# A nanobody against the helix and loop of an ABM domain

The most distinctive residue of this site is a tryptophan, which offers a broad aromatic surface from the side of a helix. Nearby are hydrophobic strand residues and an acidic loop that runs into a pair of prolines. The target is an ABM domain-containing protein from Nocardioides, possibly just one domain of it, and the binder is a 116-residue nanobody.

Target sequence: MSRVVVRYRVRPECAEENLRLVRAVFAELAEIRPDGFAYQSAVLDDGVTFVHQVDGDSTVLRELPAFQRFAWTVGERCEDPPVQSAAHVVGAYDGRTS

Starting nanobody: EVKLVESGGGLVQPGGSLRLSCAASGSITNYMAMGWYRQTPGKQRDLVADIRIFDYTFYGDSVKGRFTISRDNTKNTVYLQMNSLKPEDTAVYYCYGRYKASLTYWGQGTQVTVSS

Structure prediction before any mutation:
């Protein structure tokens, strides 16, 4: 099972714009509902640090217009380059299902 | 100090293949973009292909479908597989790495010649 983790910090004046672009990605995903991967994005309590996680084949994600708009400009909103890491899942638990 | 070192260029017949490599040395292990430009005499450099954040790839129109860019993140190395080479692909190929919007590193270039 493959996972990619991307972590970056945007400049404070860019935080609202970055959030808007990320939300547009998830709005597009909700309409198309592609199969084959899982994707989540979170902003930390500092309001400027974002963590994205993708499990599975992200080919469809990279082809989405909303994702291209977000991804092509994300570097311009960051002081330092985003850090992308391959990750190996060492465990998972979801206790929210009864 | 960052150095980009290209290898794999050379002379090849039309229809042939070459694989270019570009290794980045130094303390920088992440780039916003890494890839290749090429230049023929008397012309500006043209983007051939690059790999960007989220592994997003871009190809120039004249090479799409024939060239494939890939990256080995463990070695901070990008590869350009060039198939179905044509005489018009003859150029000096430059590796580049964009670390920040205002900070781009360039290799010294490697010659690719496609000729009978």
């Amino acid at each position: 099972m493959s996972r990619v983790v991307v972590r970056y910090r945007v400049r404070p004046e860019c935080a609202e714009e970055n959030l808007r672009l990320v939300r547009a990605v998830f709005a597009e995903l909700a309409e198309i509902r592609p199969d084959g991967f899982a994707y989540q994005s979170a902003v930390l309590d500092d309001g400027v640090t974002f963590v994205h996680q993708v499990d599975g084949d992200s080919t469809v994600l990279r082809e989405l217009p909303a994702f291209q708009r977000f991804a092509w400009t994300v570097g311009e909103r960051c002081e330092d380059p985003p850090v992308q890491s391959a990750a190996h899942v060492v465990g998972a638990y979801d206790g929210r299902t009864s | 100090e960052v150095k980009l070192v290209e290898s794999g260029g050379g002379l090849v017949q039309p229809g042939g293949s070459l694989r270019l490599s570009c290794a980045a040395s130094g303390s920088i292990t992440n780039y916003m973009a890494m890839g290749w430009y090429r230049q023929t005499p008397g012309k500006q450099r043209d983007l051939v292909a690059d790999i960007r954040i989220f592994d997003y790839t871009f190809y120039g129109d004249s090479v799409k479908g024939r060239f494939t860019i890939s990256r080995d993140n463990t070695k901070n190395t990008v590869y350009l597989q060039m198939n179905s080479l044509k005489p018009e692909d003859t150029a000096v190929y430059y590796c580049y790495g964009r670390y920040k919007a205002s900070l781009t590193y360039w290799g010294q270039g490697t010659q690719v010649t496609v000729s009978s």

All structures and effects on binding described here were computed, and none was measured. Residues are numbered sequentially along each chain, without an antibody numbering scheme. Each mutant was built on, and compared with, the best design up to that point, which I call the baseline.

## CDR3 and the acidic loop

The first substitution was Lys100 to Pro, in the nanobody's CDR3, where the lysine formed a salt bridge with the target's Asp80. The mutant was predicted to stick to the target far less well than the baseline, and the lysine stayed. The model could not place this mutant reliably. Proline removes the charge and also constrains the backbone, so either effect could have been responsible.

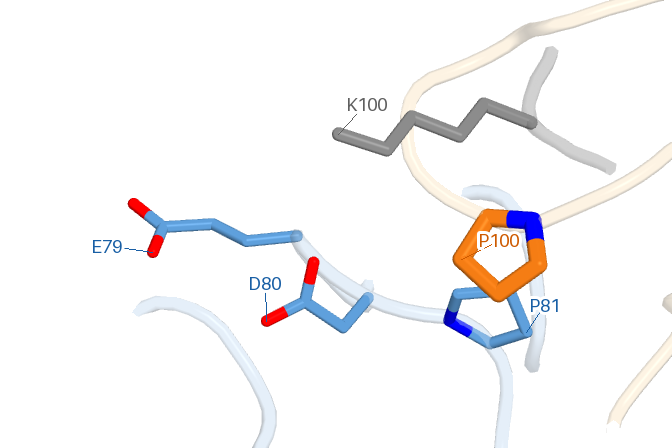
Lys100 to Pro, laid onto the earlier design's pose near the target's Glu79, Asp80 and Pro81, with the old side chain gray, the new one orange and target residues blue. Only one of the repeated predictions is pictured each time, with dashes for its possible hydrogen bonds; the text follows the consensus of the predictions, so the two can differ.

The next mutant combined Phe58 to Tyr in CDR2 with Tyr99 to Phe and Ala101 to Arg in CDR3. Of the old residues, only Tyr99 had a steady contact, against the target's Pro81. Together the substitutions strengthened the predicted interaction, and all three entered the baseline. Arg101 lay against the target's Arg11, Glu76, Cys78 and Glu79, making both a salt bridge and a backbone-to-backbone hydrogen bond with Glu79. Phe99 only grazed Pro81, Tyr58 found no steady partner, and the nanobody's Asp55 lost its hydrogen bond to the target's Gln84. An arginine suits this acidic patch, despite the like charge of Arg11, but this mutant alone could not assign the credit.

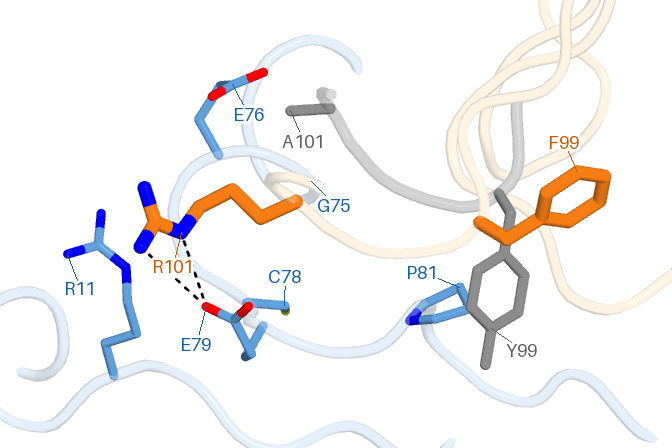
Ala101 to Arg and Tyr99 to Phe, with the target's Arg11, Glu76, Cys78, Glu79 and Pro81.

## CDR2 between helix and sheet

Tyr56 to His changed a CDR2 residue that lay across the target's Arg62, Phe67, Gln68, Ala71 and Trp72 and hydrogen-bonded to the backbone of Arg62. By the model's account, this likely diminished binding a great deal, and it was dropped. Of those partners, histidine kept only Gln68. The smaller, more polar ring probably could not cover the same stretch of helical surface.

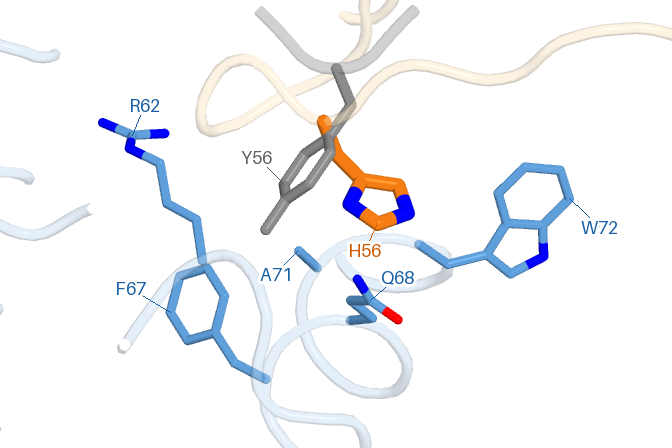
Tyr56 to His, with the target's Arg62, Phe67, Gln68, Ala71 and Trp72.

Two positions away, Phe54 to Leu replaced a ring that rested on the target's Val6, Phe70 and Ala71, while its backbone hydrogen-bonded to Arg62. Judged against the baseline, leucine conferred improved predicted binding and was carried forward. It touched Val6 and Phe67, and its backbone bonded to Gln84 instead. Elsewhere, the nanobody's Asn30 reached the target's Val83 and framework Leu47 reached Trp72, while Tyr56 let go of Arg62. My reading is that a smaller hydrophobic side chain let the whole nanobody settle a little differently.

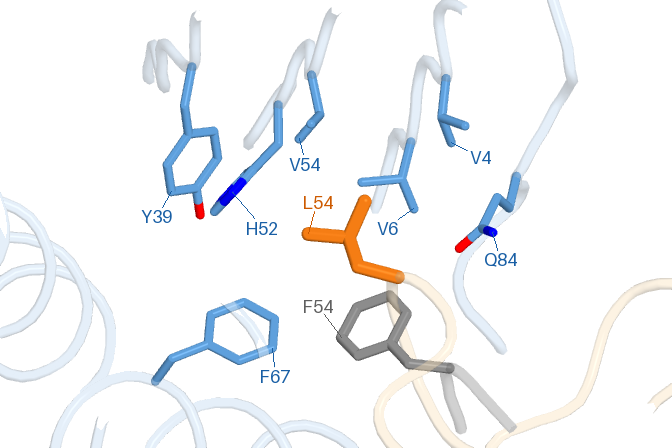
Phe54 to Leu, with the target's Val4, Val6, Tyr39, His52, Val54, Phe67 and Gln84.

## CDR1 and the proline pair

In CDR1, Met32 to Ile exchanged a flexible side chain that ran along the target's Gly75, Cys78, Glu79, Asp80 and Pro81. Against the baseline, the predicted binding was stronger, and Ile32 was kept. Isoleucine touched only Gly75 and Pro81, so the gain did not come from wider contact. A compact, beta-branched residue may fit this spot with less conformational freedom to lose.

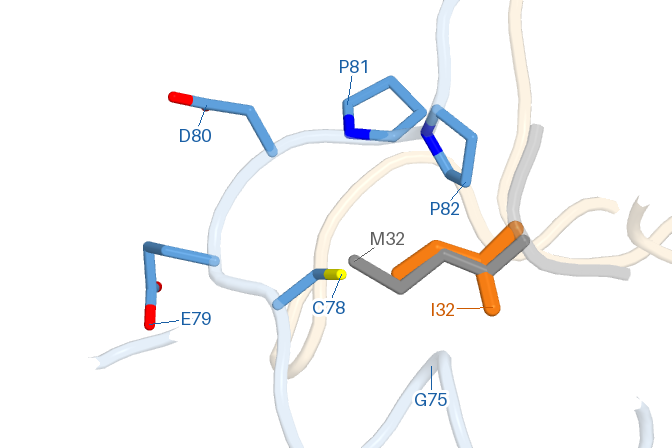
Met32 to Ile, with the target's Gly75, Cys78, Glu79, Asp80, Pro81 and Pro82.

Consider next Ile32 to Gly, Leu54 to Phe and Tyr58 to Pro, made together. Ile32 sat on the target's Gly75 and Pro81, Leu54 on Val6 and Phe67, and Tyr58 by now on Trp72. Computed affinity was lowered sharply, and none of the three was retained. Gly32 hardly reached Pro81 and Pro82, Phe54 spread onto Val4, His52 and Val54, and Pro58 still met Trp72. Removing the side chain at 32 and putting proline in a strand are both plausible costs, but they could not be separated from the return to Phe54.

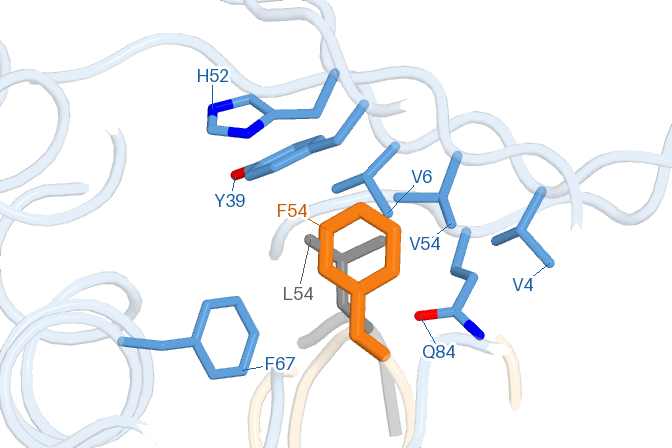
Leu54 to Phe, with the target's Val4, Val6, Tyr39, His52, Val54, Phe67 and Gln84.

Ile32 to Phe, on its own, put a ring against the target's Gly75 and Pro81. This binder was expected to hold the target less well than the baseline, so isoleucine remained. The ring also reached Tyr8, Val74, Cys78 and Pro82, but the nanobody's Asn30 lost Pro81 and Val83, and Lys100 lost its salt bridge with Asp80. The added bulk seems to have bought local contact by displacing its neighbors.

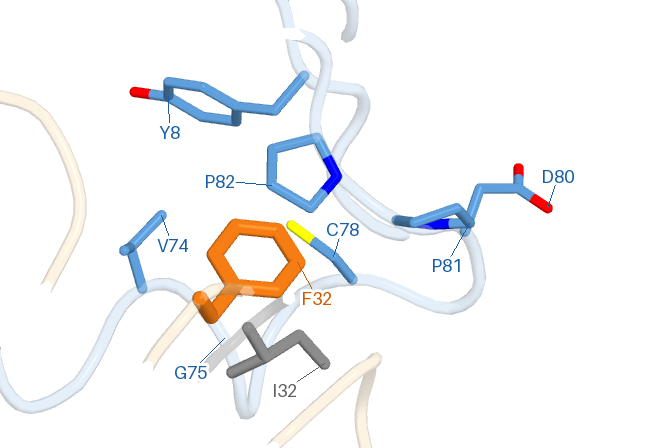
Ile32 to Phe, with the target's Tyr8, Val74, Gly75, Cys78, Pro81 and Pro82.

Another mutant carried Tyr31 to Phe, Ile32 to Leu and Met34 to Ile, all in CDR1. Tyr31 only brushed the target's prolines, Ile32 held Gly75 and Pro81, and Met34 had no steady contact. The set weakened the modelled interaction and was discarded. Leu32 touched Gly75 and Pro82, while Phe31 and Ile34 had no steady partners. Over in CDR3, Arg101 lost its packing and backbone hydrogen bond with the target's Glu79. A change of shape in CDR1 may have shifted the pose, though no single substitution could be blamed.

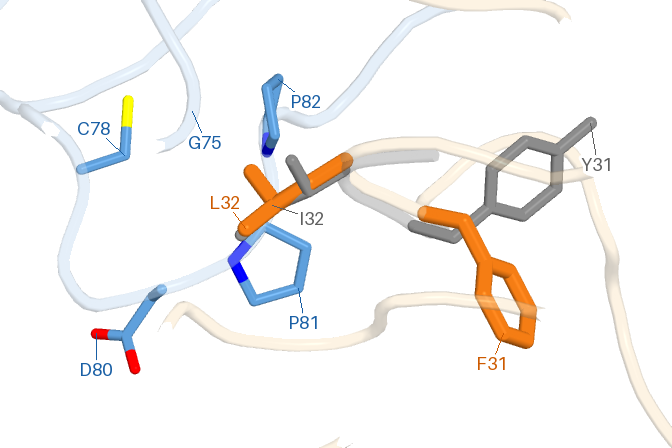
Ile32 to Leu and Tyr31 to Phe, with the target's Gly75, Cys78, Asp80, Pro81 and Pro82.

## Around Trp72 and Glu76

Asp50 to Lys reversed the charge of a CDR2 residue that made only glancing contact with the target's Trp72. The model indicated that this likely diminished binding severely, and Asp50 stayed. No dependable pose emerged, and so slight a contact does not explain the loss. The aspartate may help organize the nanobody's own surface, perhaps the nearby Arg52.

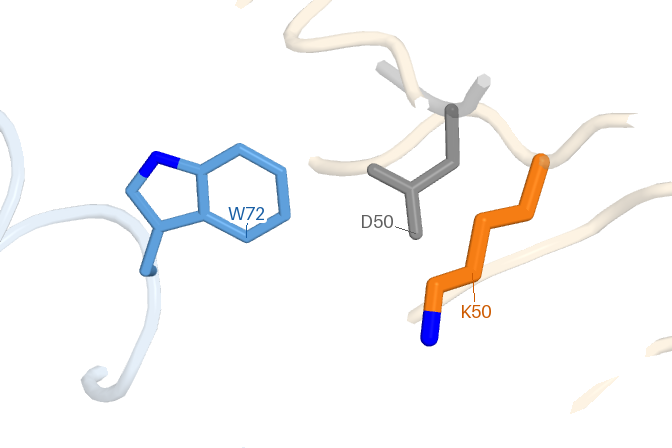
Asp50 to Lys, beside the target's Trp72.

Arg98 to Thr altered a CDR3 residue that was salt-bridged to the target's Glu76. Compared with the baseline, it conferred diminished predicted binding and was set aside. Threonine made no steady contact, presumably because a short, neutral side chain could neither reach the glutamate nor complement its charge.

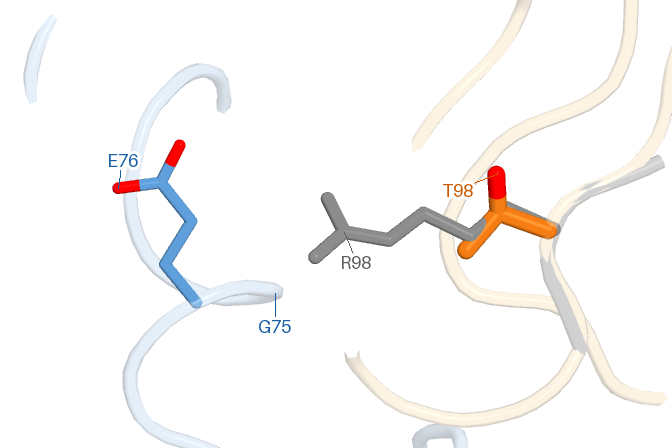
Arg98 to Thr, with the target's Gly75 and Glu76.

Its neighbor was then changed, Phe99 to Leu, where the ring only skimmed the target's Pro81. Mutant and baseline came out about equivalent in predicted binding, and the baseline kept Phe99. Leucine was just as loosely associated, with Asp80 and Pro81. This position appeared to lie at the margin, with little need for a ring.

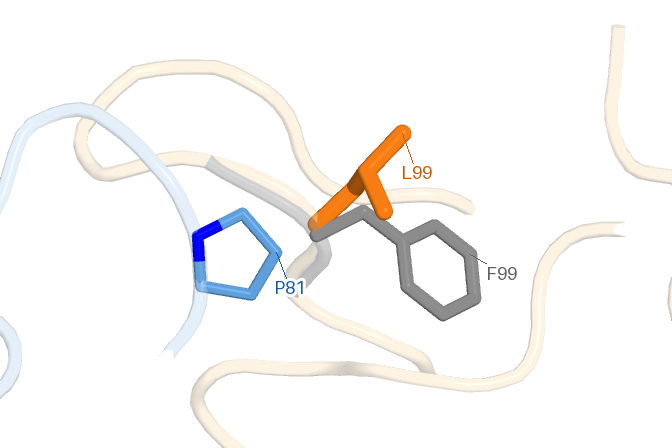
Phe99 to Leu, near the target's Pro81.

Take next Ile32 to Phe, Asp50 to Glu and Tyr56 to Trp, each an enlargement. Ile32 sat on the target's Gly75 and Pro81, Asp50 grazed Trp72, and Tyr56 covered Phe67, Gln68 and Ala71. Predicted affinity fell far below the baseline, which stood. Phe32 spread along the acidic loop, Trp56 added Arg62 and Trp72, and Glu50 had no steady contact. However, the nanobody's Leu47 came off Trp72, and Arg52 lost its hydrogen bond to that residue's backbone. Crowding is a reasonable guess, but Phe32 had already been unfavorable alone, so the share of the other two remained unknown.

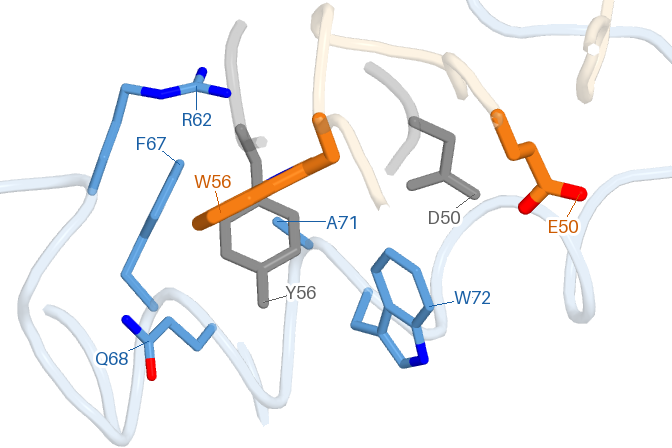
Tyr56 to Trp and Asp50 to Glu, with the target's Arg62, Phe67, Gln68, Ala71 and Trp72.

## Across the three binding loops

Asn30 to Ala, Tyr56 to Ser and Arg101 to His put one substitution in each CDR. Asn30 lay on the target's Pro81 and Val83, Tyr56 on the helix, and Arg101 on Arg11, Glu76 and Glu79. The binder bearing all three was predicted to stick far worse than the baseline and was not taken further. Ala30 kept the same partners, but Ser56 scarcely reached the helix. His101 hydrogen-bonded to Glu76 and gave up Glu79. The losses at 56 and 101 seemed the likeliest causes.

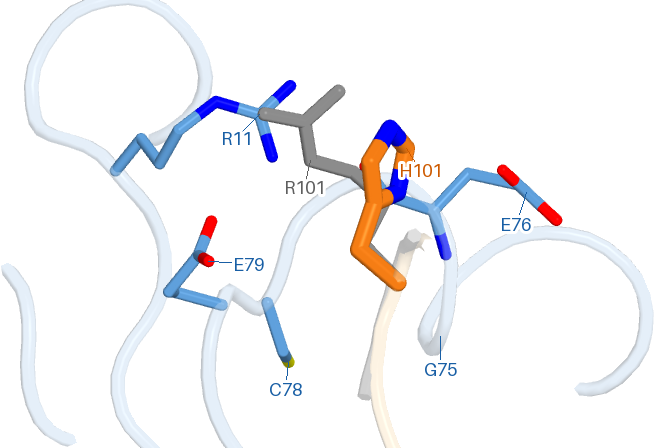
Arg101 to His, with the target's Arg11, Gly75, Glu76, Cys78 and Glu79.

Arg52 to Gln changed a CDR2 residue that both lay against the target's Trp72 and hydrogen-bonded to its backbone. This greatly weakened the computed interaction, and the arginine was retained. The model found no convincing placement for the mutant. Glutamine can donate hydrogen bonds, but probably lacked the reach and the flat, charged guanidinium group that suit a tryptophan.

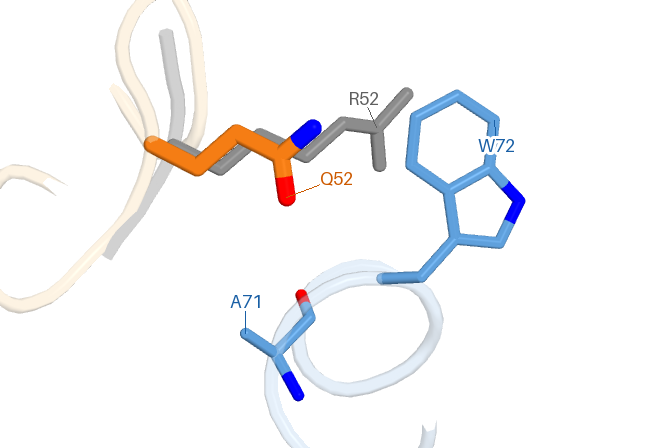
Arg52 to Gln, with the target's Ala71 and Trp72.

Tyr31 to Phe was then made alone, removing the hydroxyl from a ring that lightly touched the target's Pro81 and Pro82. According to the model, it likely had little effect on binding, and Tyr31 stayed. Phenylalanine made the same faint contacts. That suggested the earlier CDR1 triple mutant had suffered from Leu32, Ile34 or the combination.

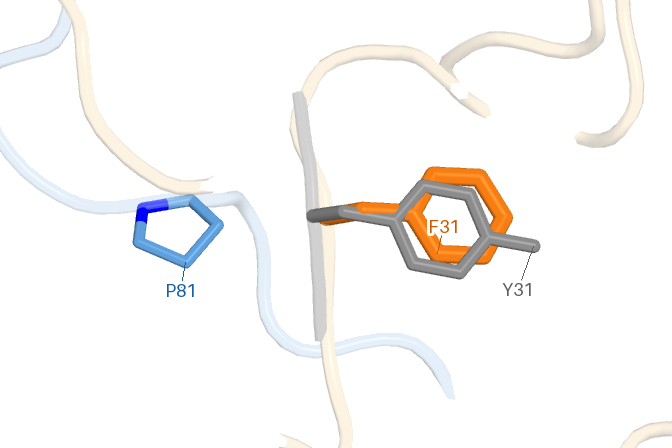
Tyr31 to Phe, near the target's Pro81.

Arg101 to Val tested, in isolation, the residue that met the target's Arg11 and Glu76 and was doubly bonded to Glu79. Set against the baseline, valine conferred greatly diminished predicted binding and was rejected. It touched only Glu76. Alanine, histidine and valine had all failed to engage Glu79, which supported the idea that length and positive charge matter here, and that Arg101 drove the earlier gain.

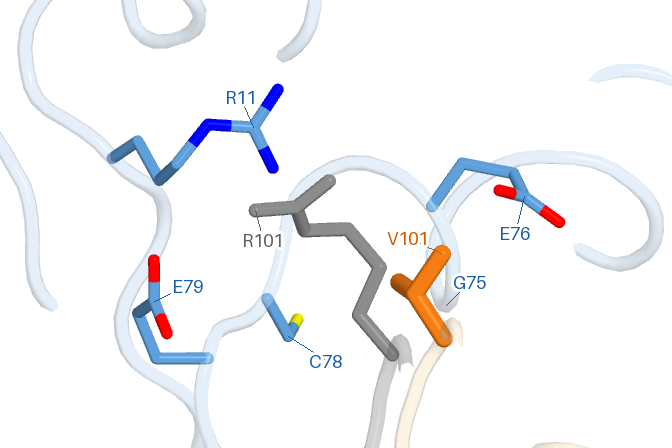
Arg101 to Val, with the target's Arg11, Gly75, Glu76, Cys78 and Glu79.

A further mutant combined Ile53 to Thr, Tyr58 to Ala and Arg101 to Asn. Ile53 was nested among the target's Val6, Tyr8, Phe70, Ala71, Val74 and Pro82, Tyr58 leaned on Trp72, and Arg101 held Glu79. Versus the baseline, predicted binding was far weaker, and nothing was adopted. There was no trustworthy pose to inspect. A hydroxyl in a hydrophobic pocket, a missing ring and a missing charge could each have contributed.

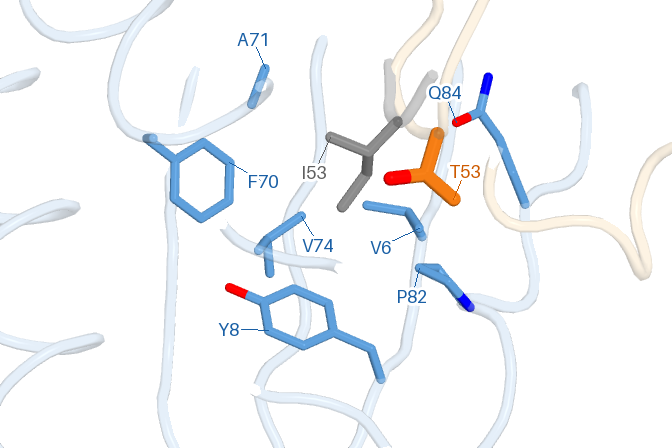
Ile53 to Thr, laid onto the earlier design's pose among the target's Val6, Tyr8, Phe70, Ala71, Val74 and Pro82.

## The whole interface

The best design overall differed from the start by Met32 to Ile, Phe54 to Leu, Phe58 to Tyr, Tyr99 to Phe and Ala101 to Arg. It was predicted to bind far better than the starting nanobody, with a confidently modelled interface.

Final nanobody: EVKLVESGGGLVQPGGSLRLSCAASGSITNYIAMGWYRQTPGKQRDLVADIRILDYTYYGDSVKGRFTISRDNTKNTVYLQMNSLKPEDTAVYYCYGRFKRSLTYWGQGTQVTVSS

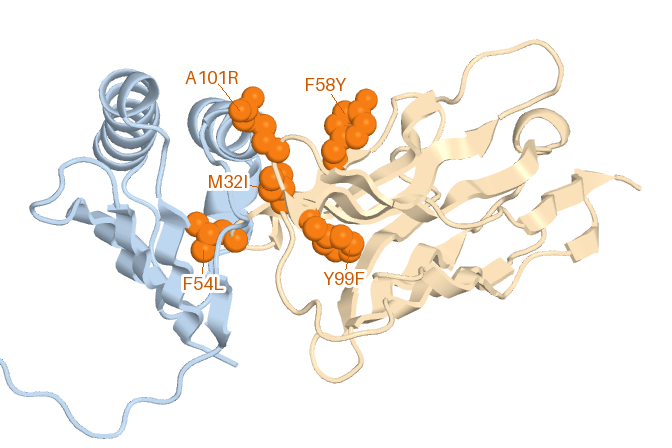
The final complex, with the target pale blue, the nanobody pale orange and the side chains that differ from the start as orange spheres.

For the target's acidic edge, the predictions favor long, positively charged side chains: Arg98 for Glu76, Lys100 for Asp80 and Arg101 for Glu79. At the target's Trp72 they favor Arg52, flanked in the model by Leu47 and Tyr58, with Asp50 left in place and Tyr56 covering the adjoining helix.

For the hydrophobic surfaces, they favor moderately sized aliphatic residues: Ile32 on the target's Gly75 and Pro81, and Leu54 on Val6 and Phe67. Ile53 fills the pocket between helix and sheet, although it was never varied alone. The nanobody's positions 31 and 99 tolerated conservative changes. The predictions argue against phenylalanine at 32 or 54, histidine at 56, lysine at 50, proline at 100, and shortening or neutralizing the interface arginines. On this target they favor a close fit that preserves neighboring contacts over a side chain that simply touches more.